The target was a barstar (barnase inhibitor) domain-containing protein from Catonella.

Target sequence: MYTKYFDLKRRAVSMEEIVIDCGEMATKAMAHSYLEGVFNLEEDSITDTDTLLEYLLSIEDSTEITFEDVDLLEINLGEYGQEILDTFEQAEQSNENIKLV

Starting minibinder: QRRSARLIKEARERVEWYSELIAETLAALRYLYANPGAEGAEERIEELRQELRENYQGRREARREVHRLEARLAAQQ

Folding the sequences together gives this model.
Amino acid sequence: MYTKYFDLKRRAVSMEEIVIDCGEMATKAMAHSYLEGVFNLEEDSITDTDTLLEYLLSIEDSTEITFEDVDLLEINLGEYGQEILDTFEQAEQSNENIKLV
Amino acid sequence: QRRSARLIKEARERVEWYSELIAETLAALRYLYANPGAEGAEERIEELRQELRENYQGRREARREVHRLEARLAAQQ
Repeated sequence: MYTKYFDLKRRAVSMEEIVIDCGEMATKAMAHSYLEGVFNLEEDSITDTDTLLEYLLSIEDSTEITFEDVDLLEINLGEYGQEILDTFEQAEQSNENIKLV
Repeated sequence: QRRSARLIKEARERVEWYSELIAETLAALRYLYANPGAEGAEERIEELRQELRENYQGRREARREVHRLEARLAAQQ
């Protein structure tokens, strides 16, 4: 019911639901490549967390993002995994089109 | 404004508290992944993963609160 009513008001705007499988990000290089694929970006679009943030802030479609197996981010990537998660949270704060679920 | 500063400080303290819990939970998970033969490890891992999700959500909510309060304070300037 909630989604049905809300959808009627947002039909002119694309809705995206993205699931990030944290197990796919086993190394820094794999994380960048995986995120480029998830967001349908060209190779080398994401080279660090600053470029990731720049992209996320550019999103104009309403986008819901869910992280699966979030423990694997820090377990596999250490501090960089936490930086990735922080970057998504920073983006949500600054871009109203992003909602982390 | 002094009230806003206090509320912001308290919300930031909650962010740090959750960050500490997350670090402790991840350390426990690392131990269990390195020691898979421990009795009850699979059940304990599932419990810790659920706790981790809850702690990330709590920190996210505290970060959202810091943002709201800082935006409100800036609008009062």

All structures and binding outcomes here are a model's predictions, and none was measured.

## Mutant 1: R60→N, R64→L, H67→S

All three mutations lay in binder helix 2. In the starting design, the first reference, R60 formed a salt bridge with target E89 and rested against L100, R64 paired with target E92 and hydrogen-bonded to the L100 backbone, and H67 hydrogen-bonded to target Q93.

By the model, this mutant was far less likely to bind, and it was dropped. It had no reliable pose. Removing positive charges opposite glutamates was a plausible cause, though no single mutation could be blamed.

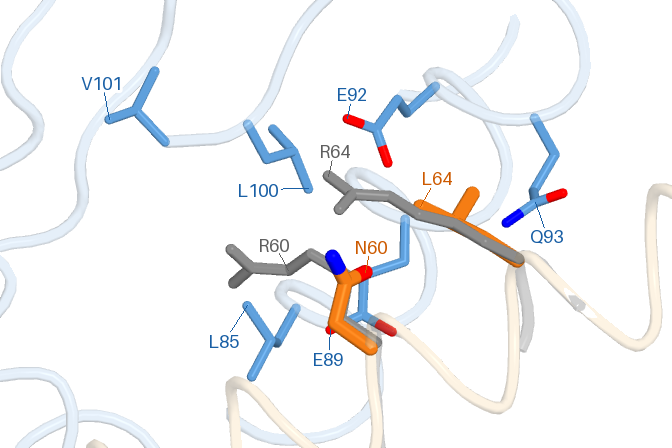
R60→N and R64→L overlaid on the reference pose near target E89, E92 and L100, with old side chains gray, new ones orange and target residues blue. Here and below, any dashes link polar atoms that lie close in one sampled model; the text counts only contacts that most of the models share.

## Mutant 2: Y33→I

Binder Y33, in helix 1, hydrogen-bonded to target D71 and lay against I75.

Isoleucine made binding more likely in the model, and this mutant became the reference. I33 had no lasting target contact, but binder L52 now touched target I75, and binder R53 and Y56 touched target D71. Salt bridges from binder R30 to target E74 and from binder R59 to target D86 were lost. Removing the bulky ring may have let helix 2 settle closer.

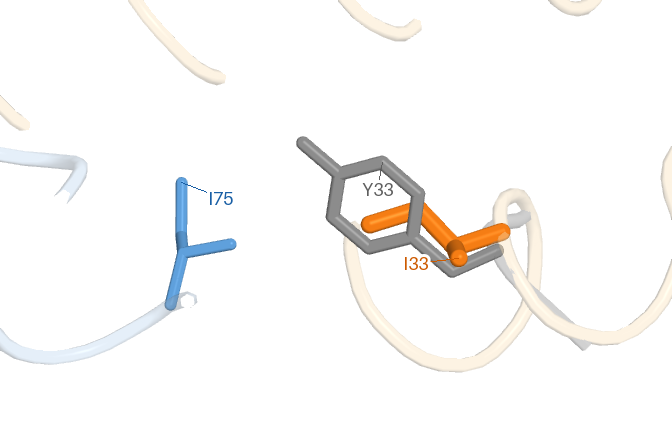
Y33→I beside target I75, with the old binder overlaid on the new pose.

## Mutant 3: L29→I, H67→R

Binder L29, in helix 1, touched target I75, while binder H67 lay against target Q93 and hydrogen-bonded to its backbone.

The pair was predicted to be much less likely to bind, so the reference stood. The model could not place it with confidence, leaving no contacts to explain the loss. Either isoleucine's branching or arginine's length might have spoiled the fit.

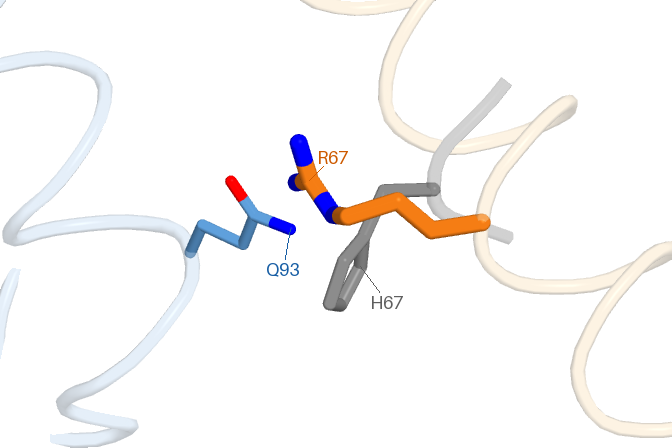
H67→R beside target Q93.

## Mutant 4: R60→H

Binder R60 lay against target E89 and L100 and formed a salt bridge with that glutamate.

This mutation alone left the design far less likely to bind, by the model, and was discarded. No dependable pose emerged. Histidine is shorter and mostly uncharged at neutral pH, so it probably supplied neither the reach nor the charge that suited target E89.

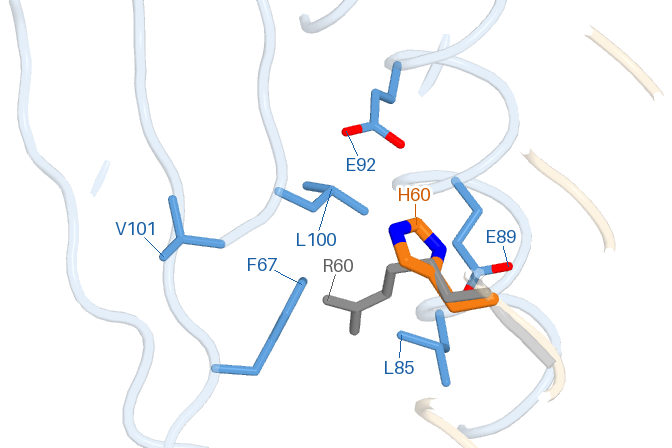
R60→H overlaid on the reference pose, with target L85, E89 and L100.

## Mutant 5: L52→M, Y56→W, H67→N

In helix 2, binder L52 touched target D71 and I75. Binder Y56 sat against target V70, D71 and L85 and hydrogen-bonded to E74, while binder H67 met target Q93.

The model judged binding much less likely, and the reference was kept. The mutant's placement was uncertain. Tryptophan is larger than tyrosine and lacks its hydroxyl, which could have mattered, but its effect was not separated from the others.

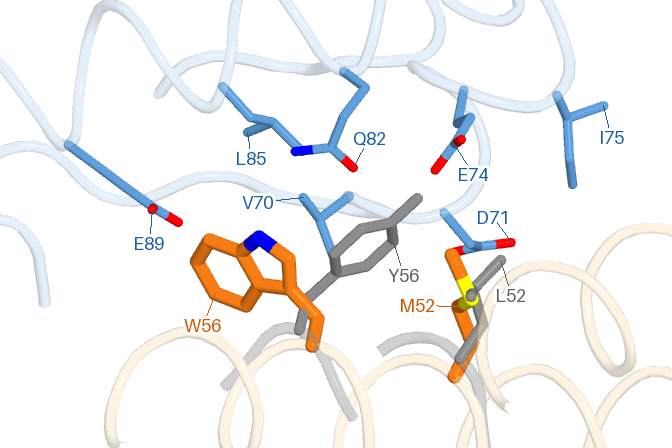
Y56→W and L52→M near target V70, D71, E74, I75 and L85.

## Mutant 6: R59→Y, H67→R

Binder R59, in helix 2, hydrogen-bonded to target Q82, as binder H67 did to the backbone of target Q93.

Predicted to be far less likely to bind, this mutant was set aside. It gave no trustworthy pose to inspect. H67→R had also appeared in mutant 3, which cast suspicion on it, although it had a partner mutation each time.

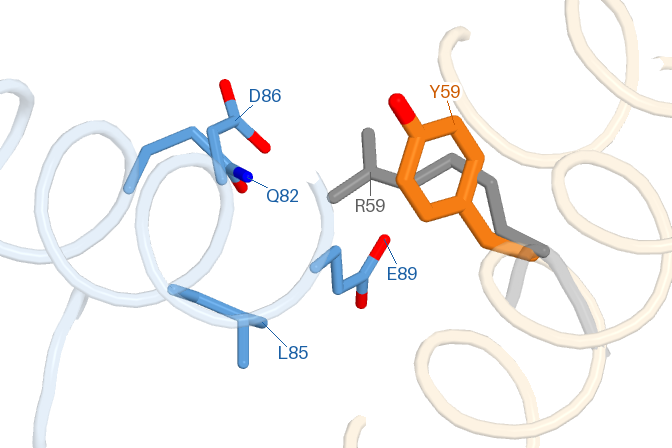
R59→Y overlaid on the reference pose near target Q82, L85, D86 and E89.

## Mutant 7: L7→E, L29→V

Both sites were in binder helix 1, where L7 made no persistent target contact and L29 leaned on target I75.

The model found this mutant more likely to bind, and it became the reference. E7 made no steady contact either, V29 still touched target I75, and binder L26 now reached I75 too. The smaller valine may have allowed closer packing, though a contribution from E7 could not be excluded.

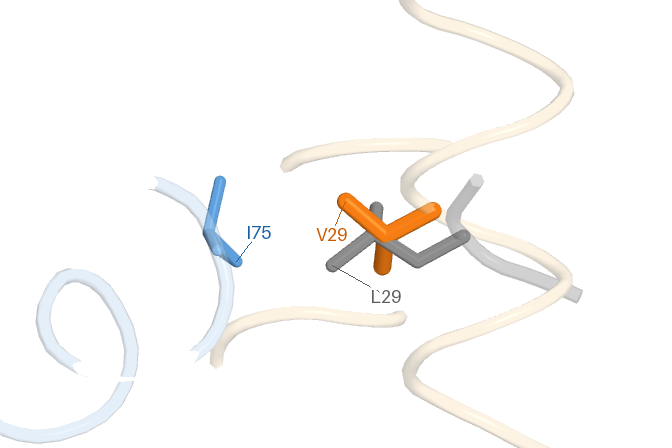
L29→V beside target I75.

## Mutant 8: L52→Y, H67→F

Binder L52 rested on target D71, and binder H67 on target Q93.

Binding became far less likely by the model, and neither mutation was kept. Y52 touched target V70, D71 and E74 and hydrogen-bonded to E74, and binder F67 still met target Q93. However, binder Y56 lost its hold on target D71 and E74, while binder R60 gained a hydrogen bond to the target L100 backbone but stopped packing against E89. The new tyrosine may have competed with Y56, and phenylalanine could not offer histidine's hydrogen bonding.

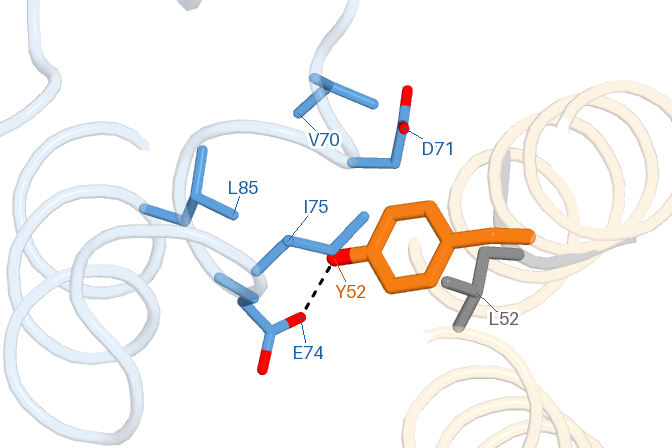
L52→Y near target V70, D71 and E74.

## Mutant 9: R53→D, R60→E, R63→Q

These helix 2 arginines all formed salt bridges: R53 with target D71, R60 with target E89, and R63 with target D86 and E89.

The mutant was much less likely to bind in the prediction and was rejected. The model found no convincing placement. Acidic side chains facing an acidic surface probably turned attraction into repulsion.

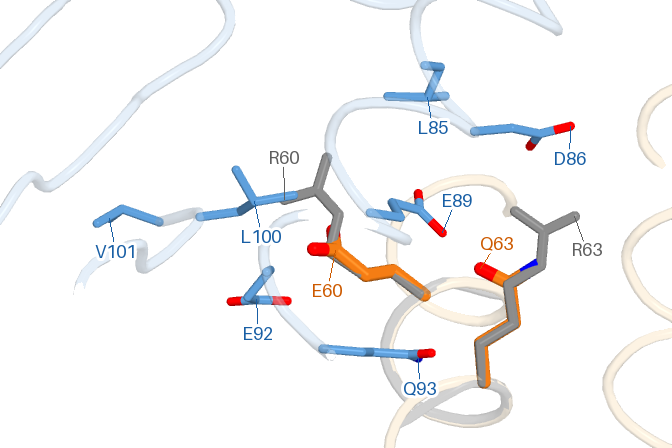
R60→E and R63→Q overlaid on the reference pose near target D86, E89 and E92.

## Mutant 10: I33→L, R49→K

Binder I33 only grazed target I75. Binder R49, in helix 2, formed salt bridges with target D69 and D71 and lay along D71, L72 and I75.

Conservative as both mutations were, the model rated binding far less likely, and the reference stayed. The pose was unresolved. Lysine keeps the charge but lacks arginine's broad guanidinium group, which may have been needed to span the aspartates; I33→L could also have contributed.

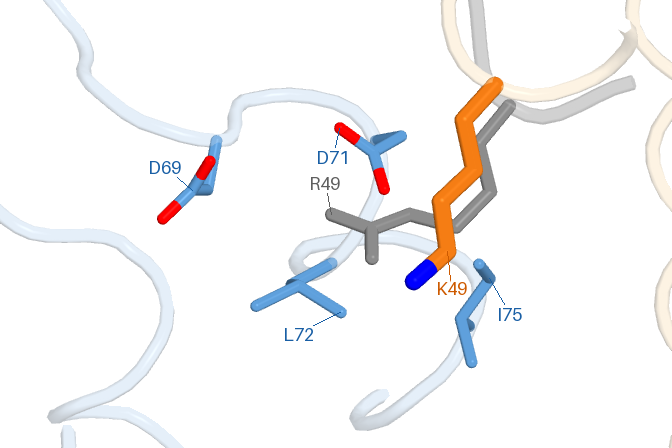
R49→K near target D69, D71, L72 and I75.

## Mutant 11: R49→Y, Y56→Q, R59→K

Binder R49 paired with target D69 and D71, binder Y56 contacted target V70, D71, E74 and L85, and binder R59 hydrogen-bonded to target Q82.

By the model, the combination was far less likely to bind, and it was not carried forward. With no reliable pose, the cause could only be guessed: a positive charge and the aromatic packing at position 56 were removed together.

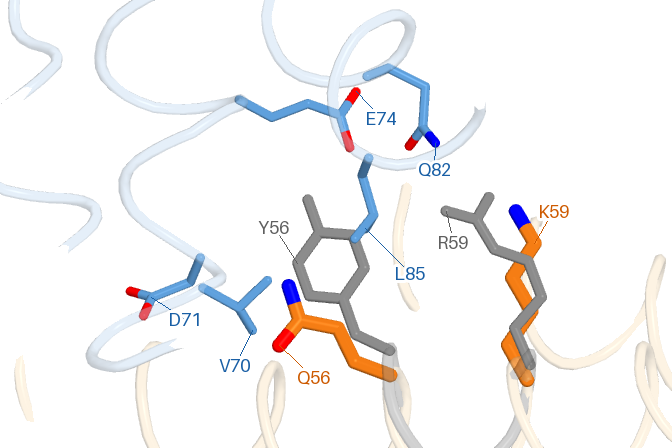
Y56→Q and R59→K overlaid on the reference pose near target V70, E74, Q82 and L85.

## Mutant 12: L26→Q, R49→Y, R64→Y

Binder L26, in helix 1, lay against target E74 and I75. Binder R49 and R64 held opposite ends of the site, at target D69 and D71 and at target E92 and L100.

The prediction was that binding was much less likely, so the reference remained. The binder could not be placed with any certainty. Tyrosines cannot replace arginine's salt bridges, and glutamine probably suited target I75 less than leucine did.

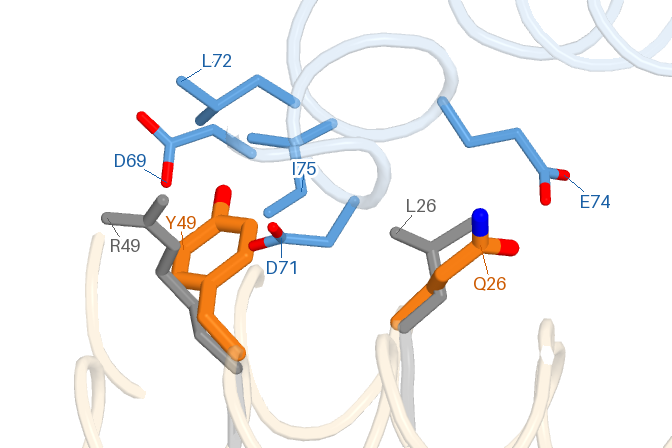
R49→Y and L26→Q overlaid on the reference pose near target D69, D71, E74 and I75.

## Mutant 13: R30→Q, R59→I, R63→I

Binder R30, in helix 1, hydrogen-bonded to the backbone of target E74. Binder R59 bonded to target Q82, and binder R63 paired with target D86 and E89.

This mutant came out of the model far less likely to bind and was abandoned. No well-defined pose was obtained. Stripping so much positive charge from the binding face was the likely problem.

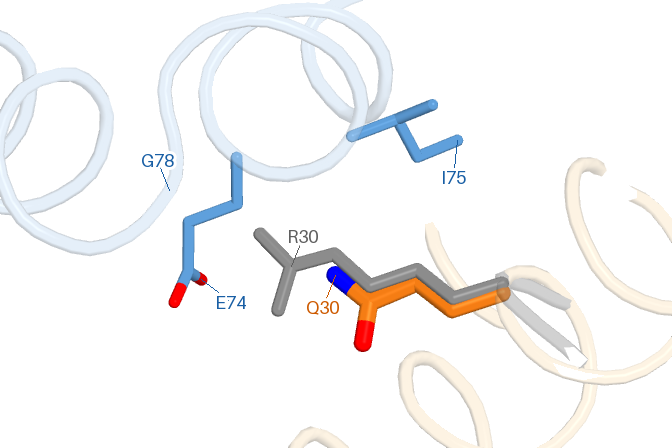
R30→Q overlaid on the reference pose near target E74, I75 and G78.

## Mutant 14: E42→R, Q57→R, L73→A

E42, Q57 and L73 all sat in binder helix 2, and none touched the target consistently.

Together the mutations made the design more likely to bind, by the model, and it became the reference. The new residues made no steady contacts either, so contacts did not explain the gain. A more positive binder may have been drawn to the acidic target at longer range.

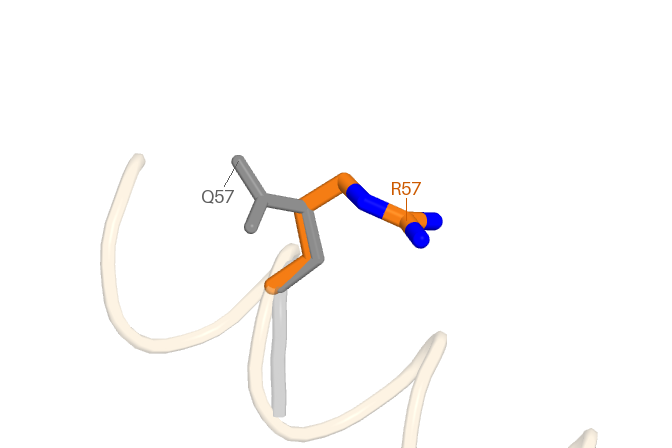
Q57→R, with no target residue close enough to be drawn.

## Mutant 15: R30→G, H67→Y

Binder R30 and H67 hydrogen-bonded to the target backbone, at E74 and Q93 respectively.

The model made this mutant much less likely to bind, and the reference was retained. G30 had no stable target contact, Y67 only brushed target Q93, and binder L26 came away from target I75. The lost hydrogen bonds probably mattered, and glycine may also have loosened helix 1.

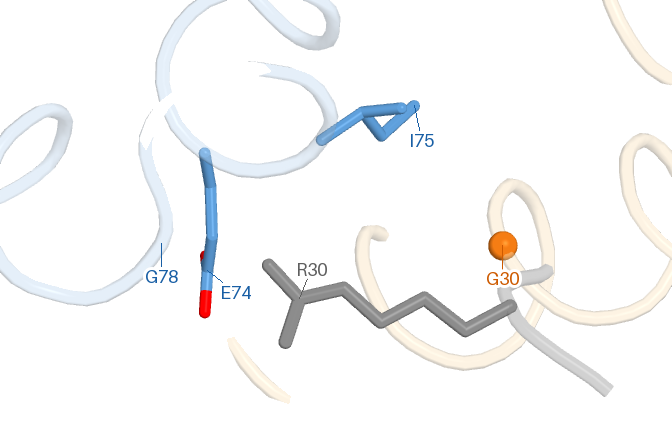
R30→G near target E74, I75 and G78.

## Mutant 16: R63→E

Binder R63 formed salt bridges with target D86 and E89, and a backbone hydrogen bond linked it to target Q93.

Reversing this one charge made binding far less likely in the model, and the mutation was dropped. E63 sat close to the similarly charged target E89, the salt bridges were gone, and binder R60 no longer packed against E89. Lost attraction and new repulsion were the likely causes.

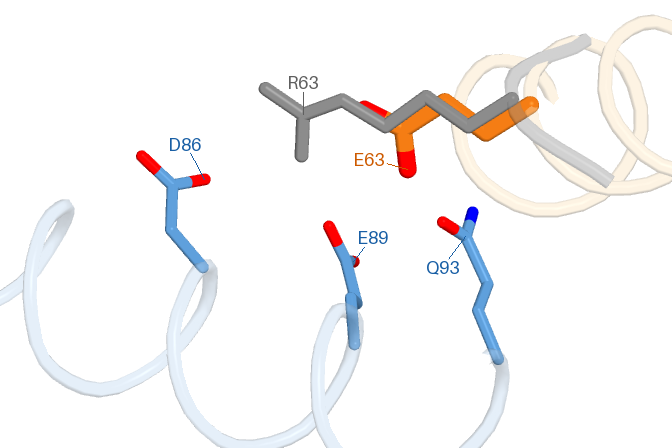
R63→E near target D86, E89 and Q93.

## Mutant 17: L26→W, R60→Y

Binder L26 touched target E74 and I75. Binder R60 paired with target E89, lay against L100 and hydrogen-bonded to the V101 backbone.

By the model, this mutant was far less likely to bind, leaving the reference unchanged. The binder shifted: W26 found no steady contact, and Y60 settled on target V70 and L85. Binder R53 gained contacts with target D69 and L72, and binder Y56 with target E74, but binder V29, R30 and R49 lost packing or hydrogen bonds. The bulky rings may have forced a poorer fit, compounded by the missing charge at position 60.

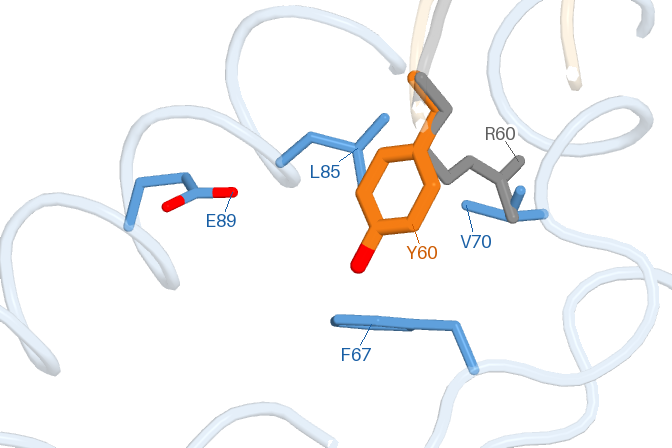
R60→Y near target F67, V70, L85 and E89, with the old binder overlaid on the new pose.

## The best design and what the target favored

Mutant 14 was the best overall, carrying L7→E, L29→V, Y33→I, E42→R, Q57→R and L73→A. The model rated it far more likely to bind than the start and was confident of its interface.

Final sequence: QRRSAREIKEARERVEWYSELIAETLAAVRYLIANPGAEGARERIEELRQELRENYRGRREARREVHRLEARAAAQQ

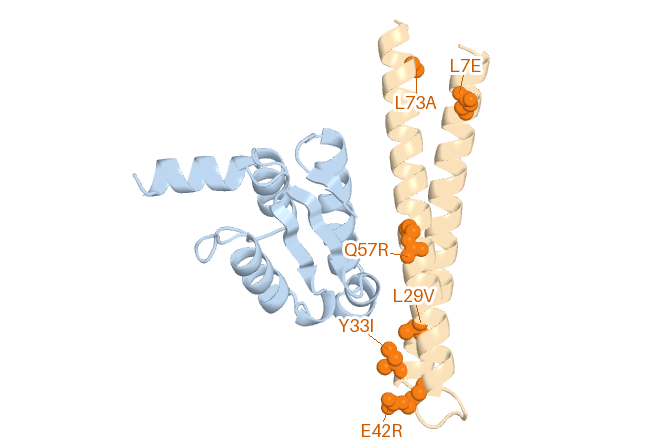
The final complex, with the target pale blue, the binder pale orange and side chains that differ from the start as orange spheres.

The predictions favored a row of arginines on binder helix 2 facing the target's acids: R49 at target D69 and D71, R53 at D71, R60 at E89, R63 at D86 and E89, and R64 at E92. The evidence was cleanest for R60 and R63, each mutated alone. Binder Y56 supplied a ring against target V70 and L85 and a hydroxyl for E74, binder L52 packed against target D71, and binder H67 hydrogen-bonded to target Q93. Every mutant altering these three fared far worse, though always with other mutations present.

On binder helix 1, the model favored modest aliphatic side chains around target I75, namely L26, V29 and isoleucine over tyrosine at 33, with R30 reaching the target E74 backbone. It disfavored mutants that replaced interface arginines, put acids opposite target E89 or added bulky rings at binder positions 26, 52 or 56. The predicted gains came from mutants that trimmed helix 1 or changed residues outside the contact surface while leaving the arginine row intact.